# Reading a Binder's Interface on an XRE Family Regulator

Target: MQSACRLRQIRENADLTQEQFSEILGISVSAYKKVESGENQVSIASLSNLYKKMNVSTDYILFGKKKDVEETWQTILNCTEQDKLFLLLRLLAYFTKIKHGIFPLENEQAMEDKNILQLIRELQDYGE

Starting binder: SEEERKEEIYFLMIIFIRLLINIIENLGKYGGDLKKLIRRLIRTTKQFMDVVEADRKMGIITDKRAKEFMKISKEALKVLYEKLAQ

The target is an XRE family transcriptional regulator from Agathobacter rectalis, or perhaps one domain of it; proteins of this family typically bind DNA through a helix-turn-helix. The binder is a minibinder of three helices.

Look first at the site. The target offers a greasy surface built from helices, with V69, T72 and W73 on one side and L88, L91, L92 and F95 on the other. Charged residues such as K67, E70, E81, K84 and K99 lie among and around them. In the starting model, the binder's helix 1 lies along this surface: F11 meets V69 and T72, F16 meets L88 and F95, and L19 sits between W73 and L87. Helix 2 adds F48, against F95 and I116.

Structures and outcomes alike are computed: each replacement is judged by how a structure prediction model rates the resulting interface, not by experiment. Whether any of these designs really binds is unknown.

For each variant, try to answer before reading on. The incumbent is the best design so far, and at the outset that is the starting binder.

## The middle of helix 1

Problem: Compare the N22H variant with the incumbent: which is predicted to bind the target more tightly?

Solution: The N22H variant, so it becomes the new incumbent. In helix 1, N22 rests on the target's W73 and hydrogen-bonds to K84. H22 touches both W73 and K84 and hydrogen-bonds to E81 instead. Histidine's aromatic ring probably suits W73 better than a small amide does, while still offering a polar group to E81. The whole predicted pose changes too, so these local contacts may not be the full story.

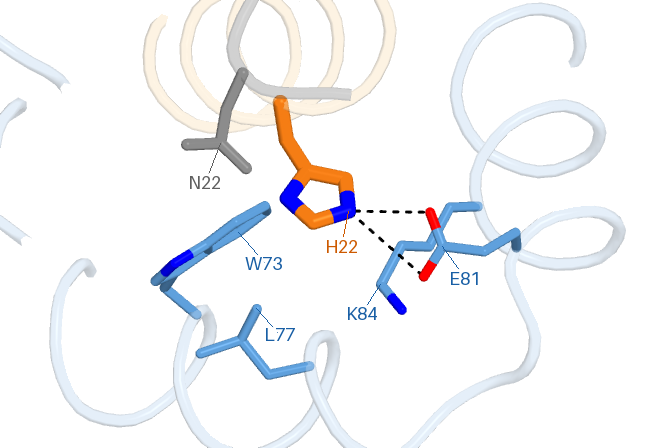
Close-up of N22H, with the old side chain in gray, the new one in orange and the target's W73, L77, E81 and K84 in blue. These views use one predicted model apiece and draw its polar contacts as dashes; only those that persist from model to model count as bonds in the text.

Problem: Judge the I21M variant, made on the new incumbent: does predicted binding to the target drop?

Solution: No, it holds steady, and the incumbent stays. I21, in helix 1, touches the target's I44; M21 has no lasting contact. Elsewhere the binder's R5 gains a salt bridge with D113, while I14 and I17 let go of F63 and R18 lets go of D59. One greasy side chain replaces another here, and the I44 contact appears to be dispensable.

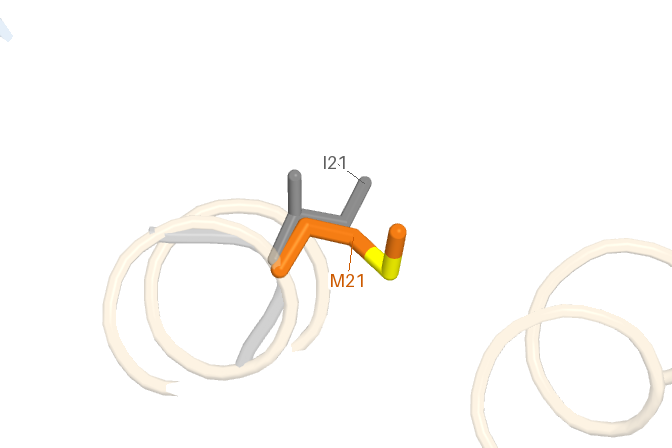
Close-up of I21M, where no target residue lies close enough to be drawn.

## Around F95 and W73

Problem: Characterise the predicted binding outcome of F48I/E68V.

Solution: Impaired binding; the incumbent is kept. In helix 2, F48 packs against the target's F95, and in helix 3, E68 lies against F63. Neither I48 nor V68 keeps a steady contact, the pose shifts, and the binder's L12 also leaves F95. Losing an aromatic partner for F95 is a likely part of the cost, but the two replacements arrive together and their effects cannot be separated.

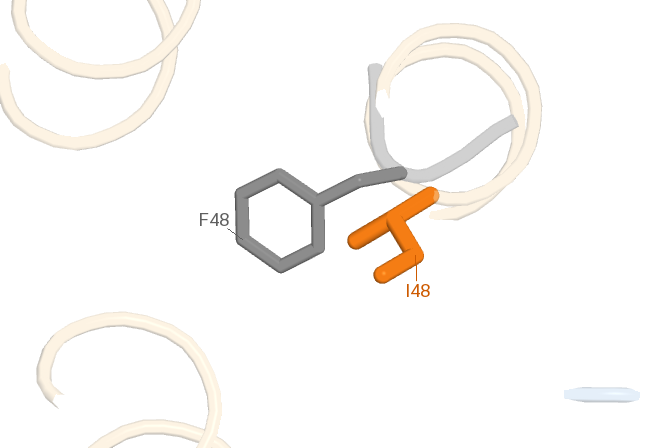
Close-up of F48I from the F48I/E68V variant, where no target residue lies close enough to be drawn.

Problem: Compare the R18Y variant with the incumbent: which is predicted to bind more tightly?

Solution: Neither; they look equivalent, and the incumbent remains. R18, in helix 1, forms salt bridges with the target's D59 and E70 and lies over T58 and W73. Y18 gives up those charge pairs but stays on W73 and adds V69. The aromatic ring's fit with greasy neighbours may offset the lost salt bridges.

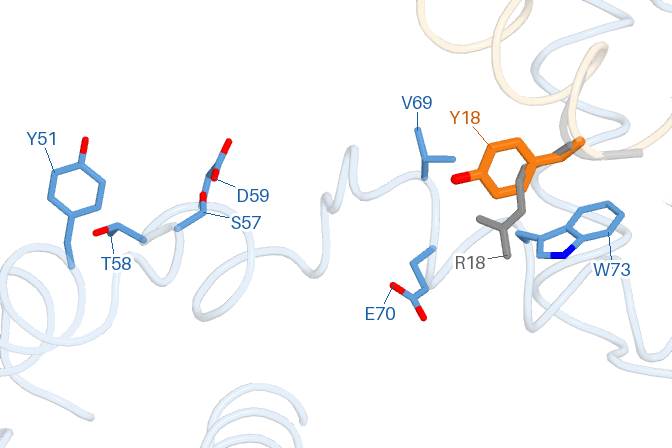
Close-up of R18Y, with the target's Y51, S57, T58, D59, V69, E70 and W73.

Problem: Judge the Y10D/F16L variant: does predicted binding drop?

Solution: Yes, it drops, and neither replacement is carried forward. Both positions are in helix 1. Y10 only grazes the target's F63 and K66, and D10 makes no steady contact. F16 sits among L88, L91 and F95; L16 still reaches all three and touches L92 as well. The contact list at position 16 therefore doesn't explain the loss. Leucine does lack phenylalanine's ring, but the blame can't be divided between the two changes.

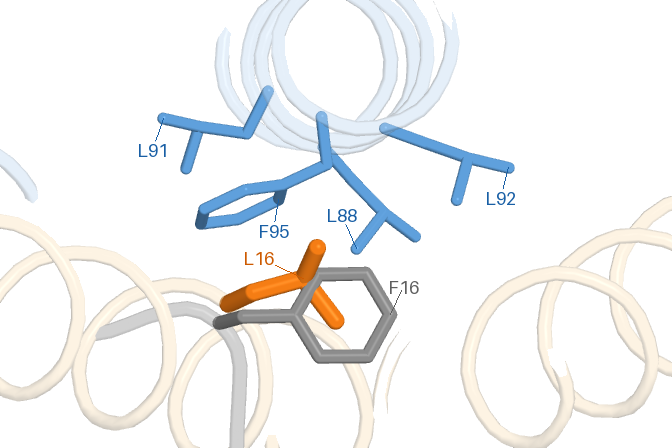
Close-up of F16L from the Y10D/F16L variant, with the target's L88, L91, L92 and F95.

## From V69 to L85

Problem: Characterise the predicted binding outcome of F11T.

Solution: Impaired binding, so F11 stays. This helix 1 phenylalanine covers the target's D68, V69 and T72, whereas T11 reaches only V69. The pose shifts, and I14, I17 and R18 lose contacts nearby. Threonine is smaller and more polar, and probably leaves part of this greasy patch uncovered.

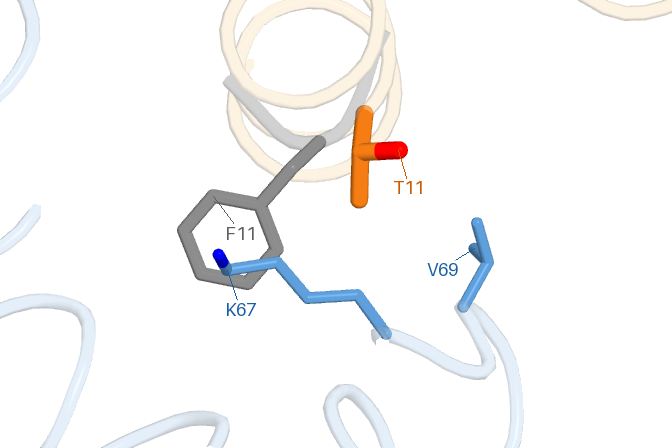
Close-up of F11T, with the target's K67 and V69.

Problem: Compare the L37N variant with the incumbent: which is expected to bind more tightly?

Solution: Neither; the prediction puts them level, and the incumbent stands. L37, in helix 2, packs against the target's L85, and N37 loses that contact. Meanwhile the binder's Y30, in a loop, gains a hydrogen bond to E81. That gain may make up for the loss, and L37 seems to contribute little that can't be replaced.

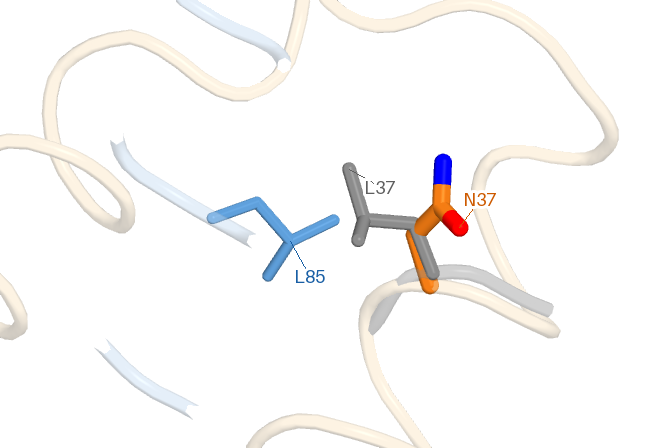
Close-up of L37N, with the target's L85.

Problem: Judge the E8I/L19Y variant: does predicted binding drop?

Solution: Yes, and by a large margin; the incumbent is retained. Both residues are in helix 1. E8 merely brushes the target's L117 and R121, while L19 is buried among W73, K84, L87 and L88. With both changed, the model no longer settles on a placement, so the new contacts cannot be read. Tyrosine's bulk and hydroxyl may be too much for leucine's spot, though this variant can't separate that from the effect of E8I.

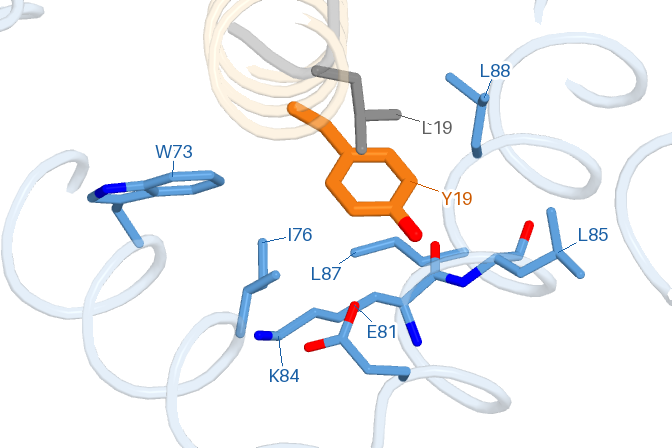
Close-up of L19Y from the E8I/L19Y variant, with the target's W73, I76, E81, K84, L85, L87 and L88.

## F95, K99 and F63

Problem: Characterise the predicted binding outcome of M13K.

Solution: Badly impaired binding, and M13 is kept. In helix 1, M13 lies against the target's F95. K13 still touches F95, so the loss isn't a matter of a missing neighbour. The likelier trouble is a positive charge where a greasy side chain had been. The pose also shifts, bringing the binder's E8 near D59, two negative charges that should repel.

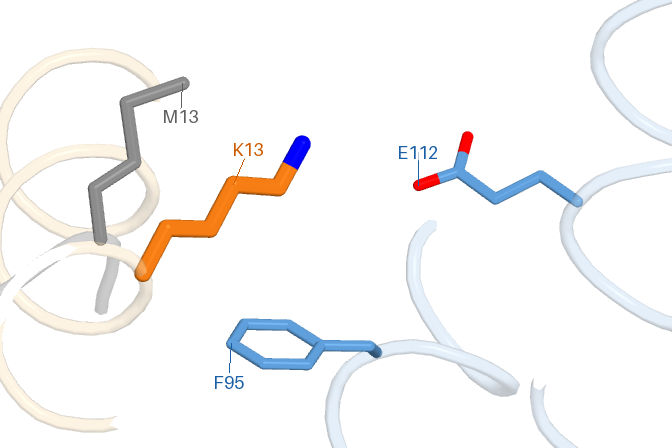
Close-up of M13K, with the target's F95 and E112.

Problem: Compare the A54D variant with the incumbent: which is predicted to bind more tightly?

Solution: The incumbent does. A54, in helix 2, rests on the target's K99. One might hope that an aspartate would pair with that lysine, yet D54 makes no steady contact at all, and the predicted pose is a different one. The contacts show what is lost but not why the pose changes.

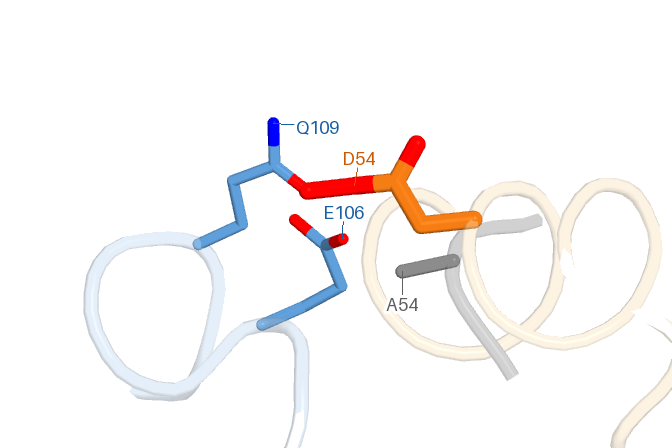
Close-up of A54D, with the target's E106 and Q109.

Problem: Judge the F69I variant: does predicted binding drop?

Solution: Yes, it drops, and the incumbent goes on unchanged. F69, in helix 3, packs against the target's F63, and I69 does not. As the pose shifts, the binder's F11 moves onto F63 and K67, while I9 leaves I98. Isoleucine has no ring to set against F63, which may be why the old arrangement gives way.

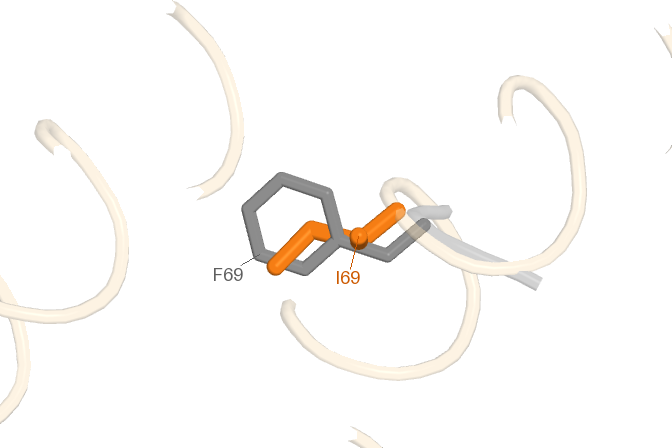
Close-up of F69I, where no target residue lies close enough to be drawn.

## From T72 to F95

Problem: Characterise the predicted binding outcome of I15A/I17L.

Solution: Severely impaired binding; both isoleucines stay. In helix 1, I15 fills the space by the target's T72 and I76, and I17 touches F63. The altered binder has no placement the model trusts, so its contacts can't be interpreted. Alanine's small side chain probably leaves a gap beside T72 and I76, but I17L changes at the same time and its share is unknown.

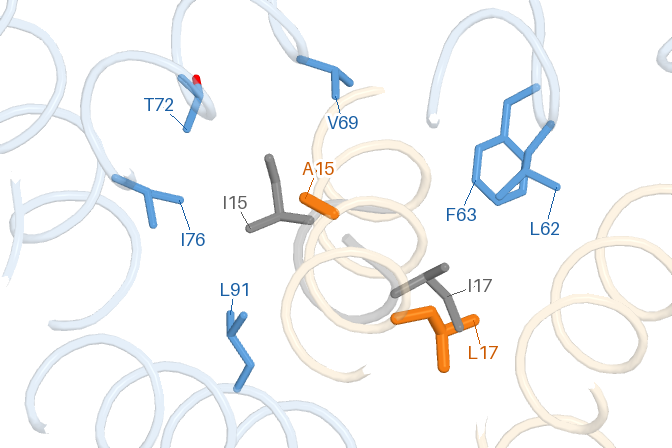
Close-up of I15A and I17L, with the target's L62, F63, V69, T72, I76 and L91.

Problem: Compare the R18G/I21L variant with the incumbent: which is predicted to bind more tightly?

Solution: The incumbent does, and it is kept. R18 spans the target's W73 and the acids D59 and E70, whereas G18 scarcely meets W73. At position 21, leucine loses the contact with I44. Glycine has no side chain to cover W73, which is a plausible reason for the drop, although the paired change keeps that from being proved.

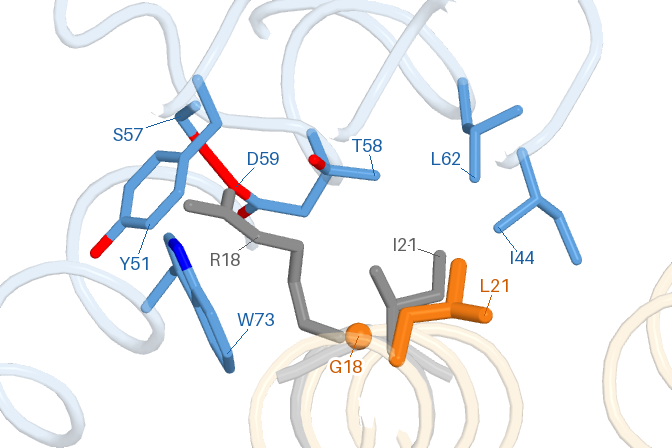
Close-up of R18G and I21L, with the target's I44, Y51, S57, T58, D59, L62 and W73.

Problem: Judge the V51E variant: does predicted binding drop?

Solution: Yes, it drops, and V51 is retained. This helix 2 valine packs on the target's F95. E51 leaves F95 and only skims F103, while the pose shifts. A charged side chain is a poor match for an aromatic, greasy neighbour, which probably accounts for the move.

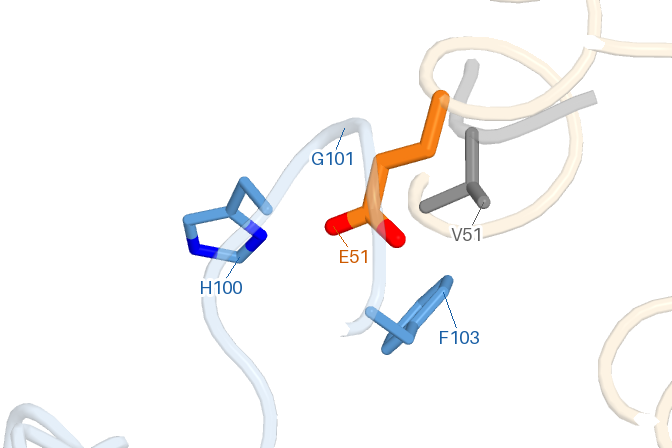
Close-up of V51E, with the target's H100, G101 and F103.

Problem: Characterise the predicted binding outcome of I15V/F48L.

Solution: Impaired binding, and the incumbent survives. V15, in helix 1, now only lightly touches the target's T72 and I76, along with L91. L48, in helix 2, still packs on F95. The pose shifts, and L12 loses F95. Valine is a little smaller than isoleucine and may fill its place less well, but the two replacements can't be told apart here.

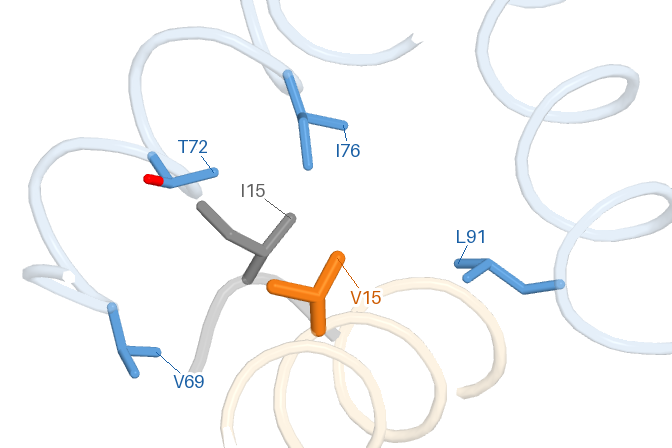
Close-up of I15V from the I15V/F48L variant, with the target's V69, T72, I76 and L91.

Problem: Compare the L19I variant with the incumbent: which is predicted to bind more tightly?

Solution: The incumbent does, so L19 remains. I19 keeps every target neighbour that leucine had, W73, K84, L87 and L88, and adds I76. The contacts therefore don't explain the loss. The predicted pose is different, however, and leucine's particular shape may matter here as much as its greasiness.

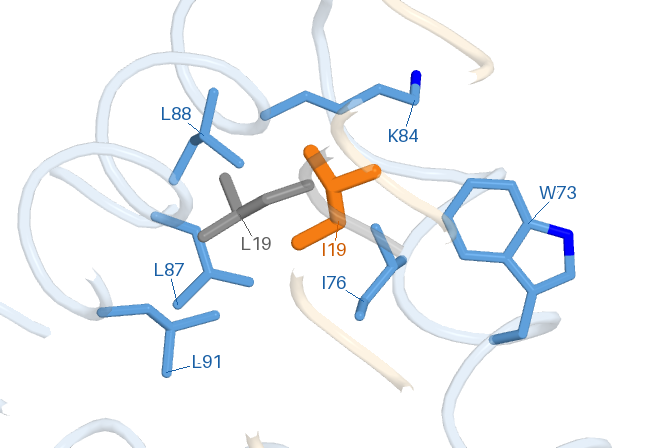
Close-up of L19I, with the target's W73, I76, K84, L87, L88 and L91.

## The outer positions of helix 1, and K99

Problem: Judge the Y10L variant: does predicted binding drop?

Solution: No, it holds steady, and the incumbent keeps its place. Y10 just grazes the target's F63 and K66, and L10 makes no steady contact. The binder's M58 picks up I98 while F11 lets go of D68. A side chain that contributes so little probably has little to lose.

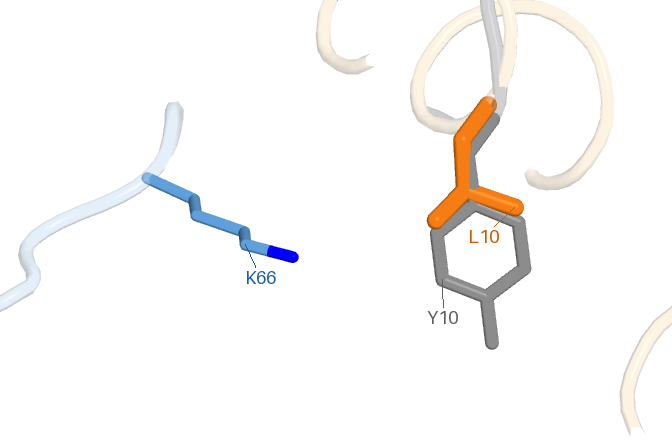
Close-up of Y10L, with the target's K66.

Problem: Characterise the predicted binding outcome of R5M.

Solution: Unchanged binding, so R5 is left as it is. Near the start of helix 1, R5 brushes the target's F103, and M5 brushes P104 and D113 instead. I14 and I17 lose F63, and R18 loses D59. Swapping one glancing contact for others appears to cost nothing, even with the charge gone.

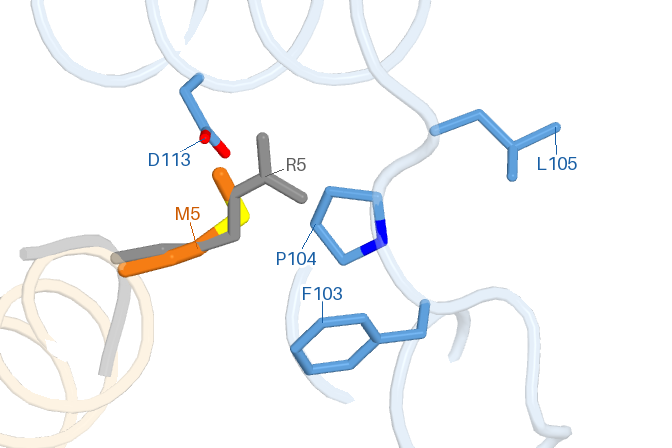
Close-up of R5M, with the target's F103, P104, L105 and D113.

Problem: Compare the R18K/D55F variant with the incumbent: which is predicted to bind more tightly?

Solution: The R18K/D55F variant, and it takes over as incumbent. K18 drops the salt bridges to the target's D59 and E70 but stays on W73 and adds V69. In helix 2, D55 barely meets I98 and K99, while F55 packs firmly against both and reaches F95. A large aromatic side chain probably suits this patch better than a small acid, though the gain belongs to the pair.

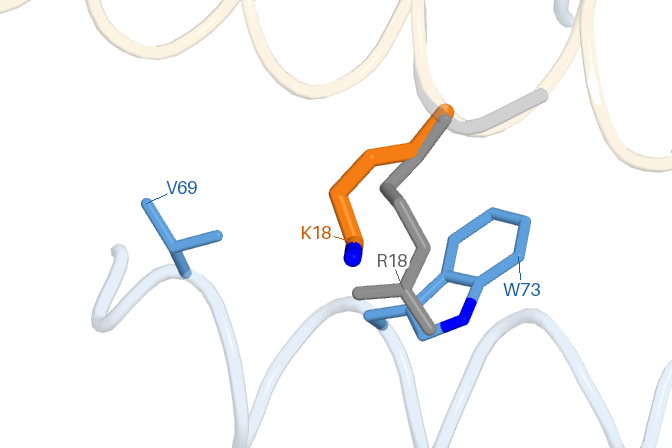
Close-up of R18K from the R18K/D55F variant, with the target's V69 and W73.

## The design that results

The best design overall carries N22H, R18K and D55F, and its predicted binding is far stronger than the starting binder's.

Final binder: SEEERKEEIYFLMIIFIKLLIHIIENLGKYGGDLKKLIRRLIRTTKQFMDVVEAFRKMGIITDKRAKEFMKISKEALKVLYEKLAQ

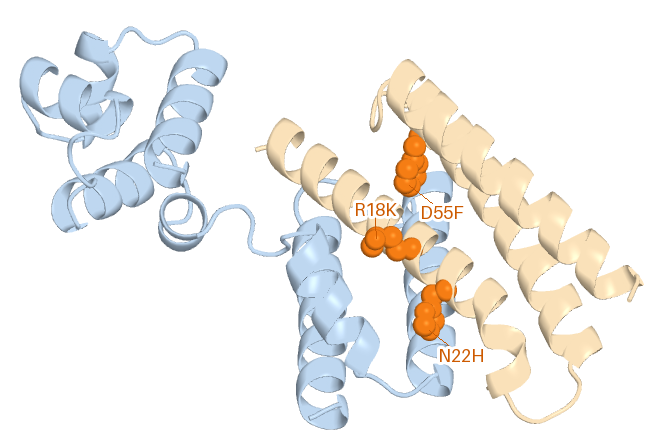
The whole final complex, with the target in pale blue, the binder in pale orange and the side chains that differ from the start as orange spheres.

## What this target wants from a binder

The predictions favor a greasy helix 1 laid along the target's helices. F11 covers V69 and T72, L12 and F16 meet L91 and F95, I15 fills the space by T72 and I76, and L19 sits among W73, K84, L87 and L88. Keep these side chains large and nonpolar, and keep their shape: even L19I is predicted to weaken binding. The cases for I15 and F16 are less certain, since their replacements were only tried in company.

F95 wants greasy company from both helices. M13K and V51E each lower predicted binding, so avoid charge at those positions. F48 looks worth keeping, though both of its replacements came with another change. F55 gives F95, I98 and K99 a broad partner in the best design, but its own share of the gain is not isolated. A54 is better left small and uncharged than made an aspartate.

Polar groups help where they can also cover a surface. H22 lies on W73 and K84 and hydrogen-bonds to E81. At position 18, contact with W73 seems to matter more than salt bridges to D59 and E70: tyrosine holds level, and lysine appears in the best design, while glycine, alongside I21L, does worse.

Other places are forgiving. R5M, Y10L, I21M and L37N leave predicted binding about where it was, which makes these positions reasonable ones to vary for other purposes. F69, in helix 3, is not so free, as F69I is predicted to do worse.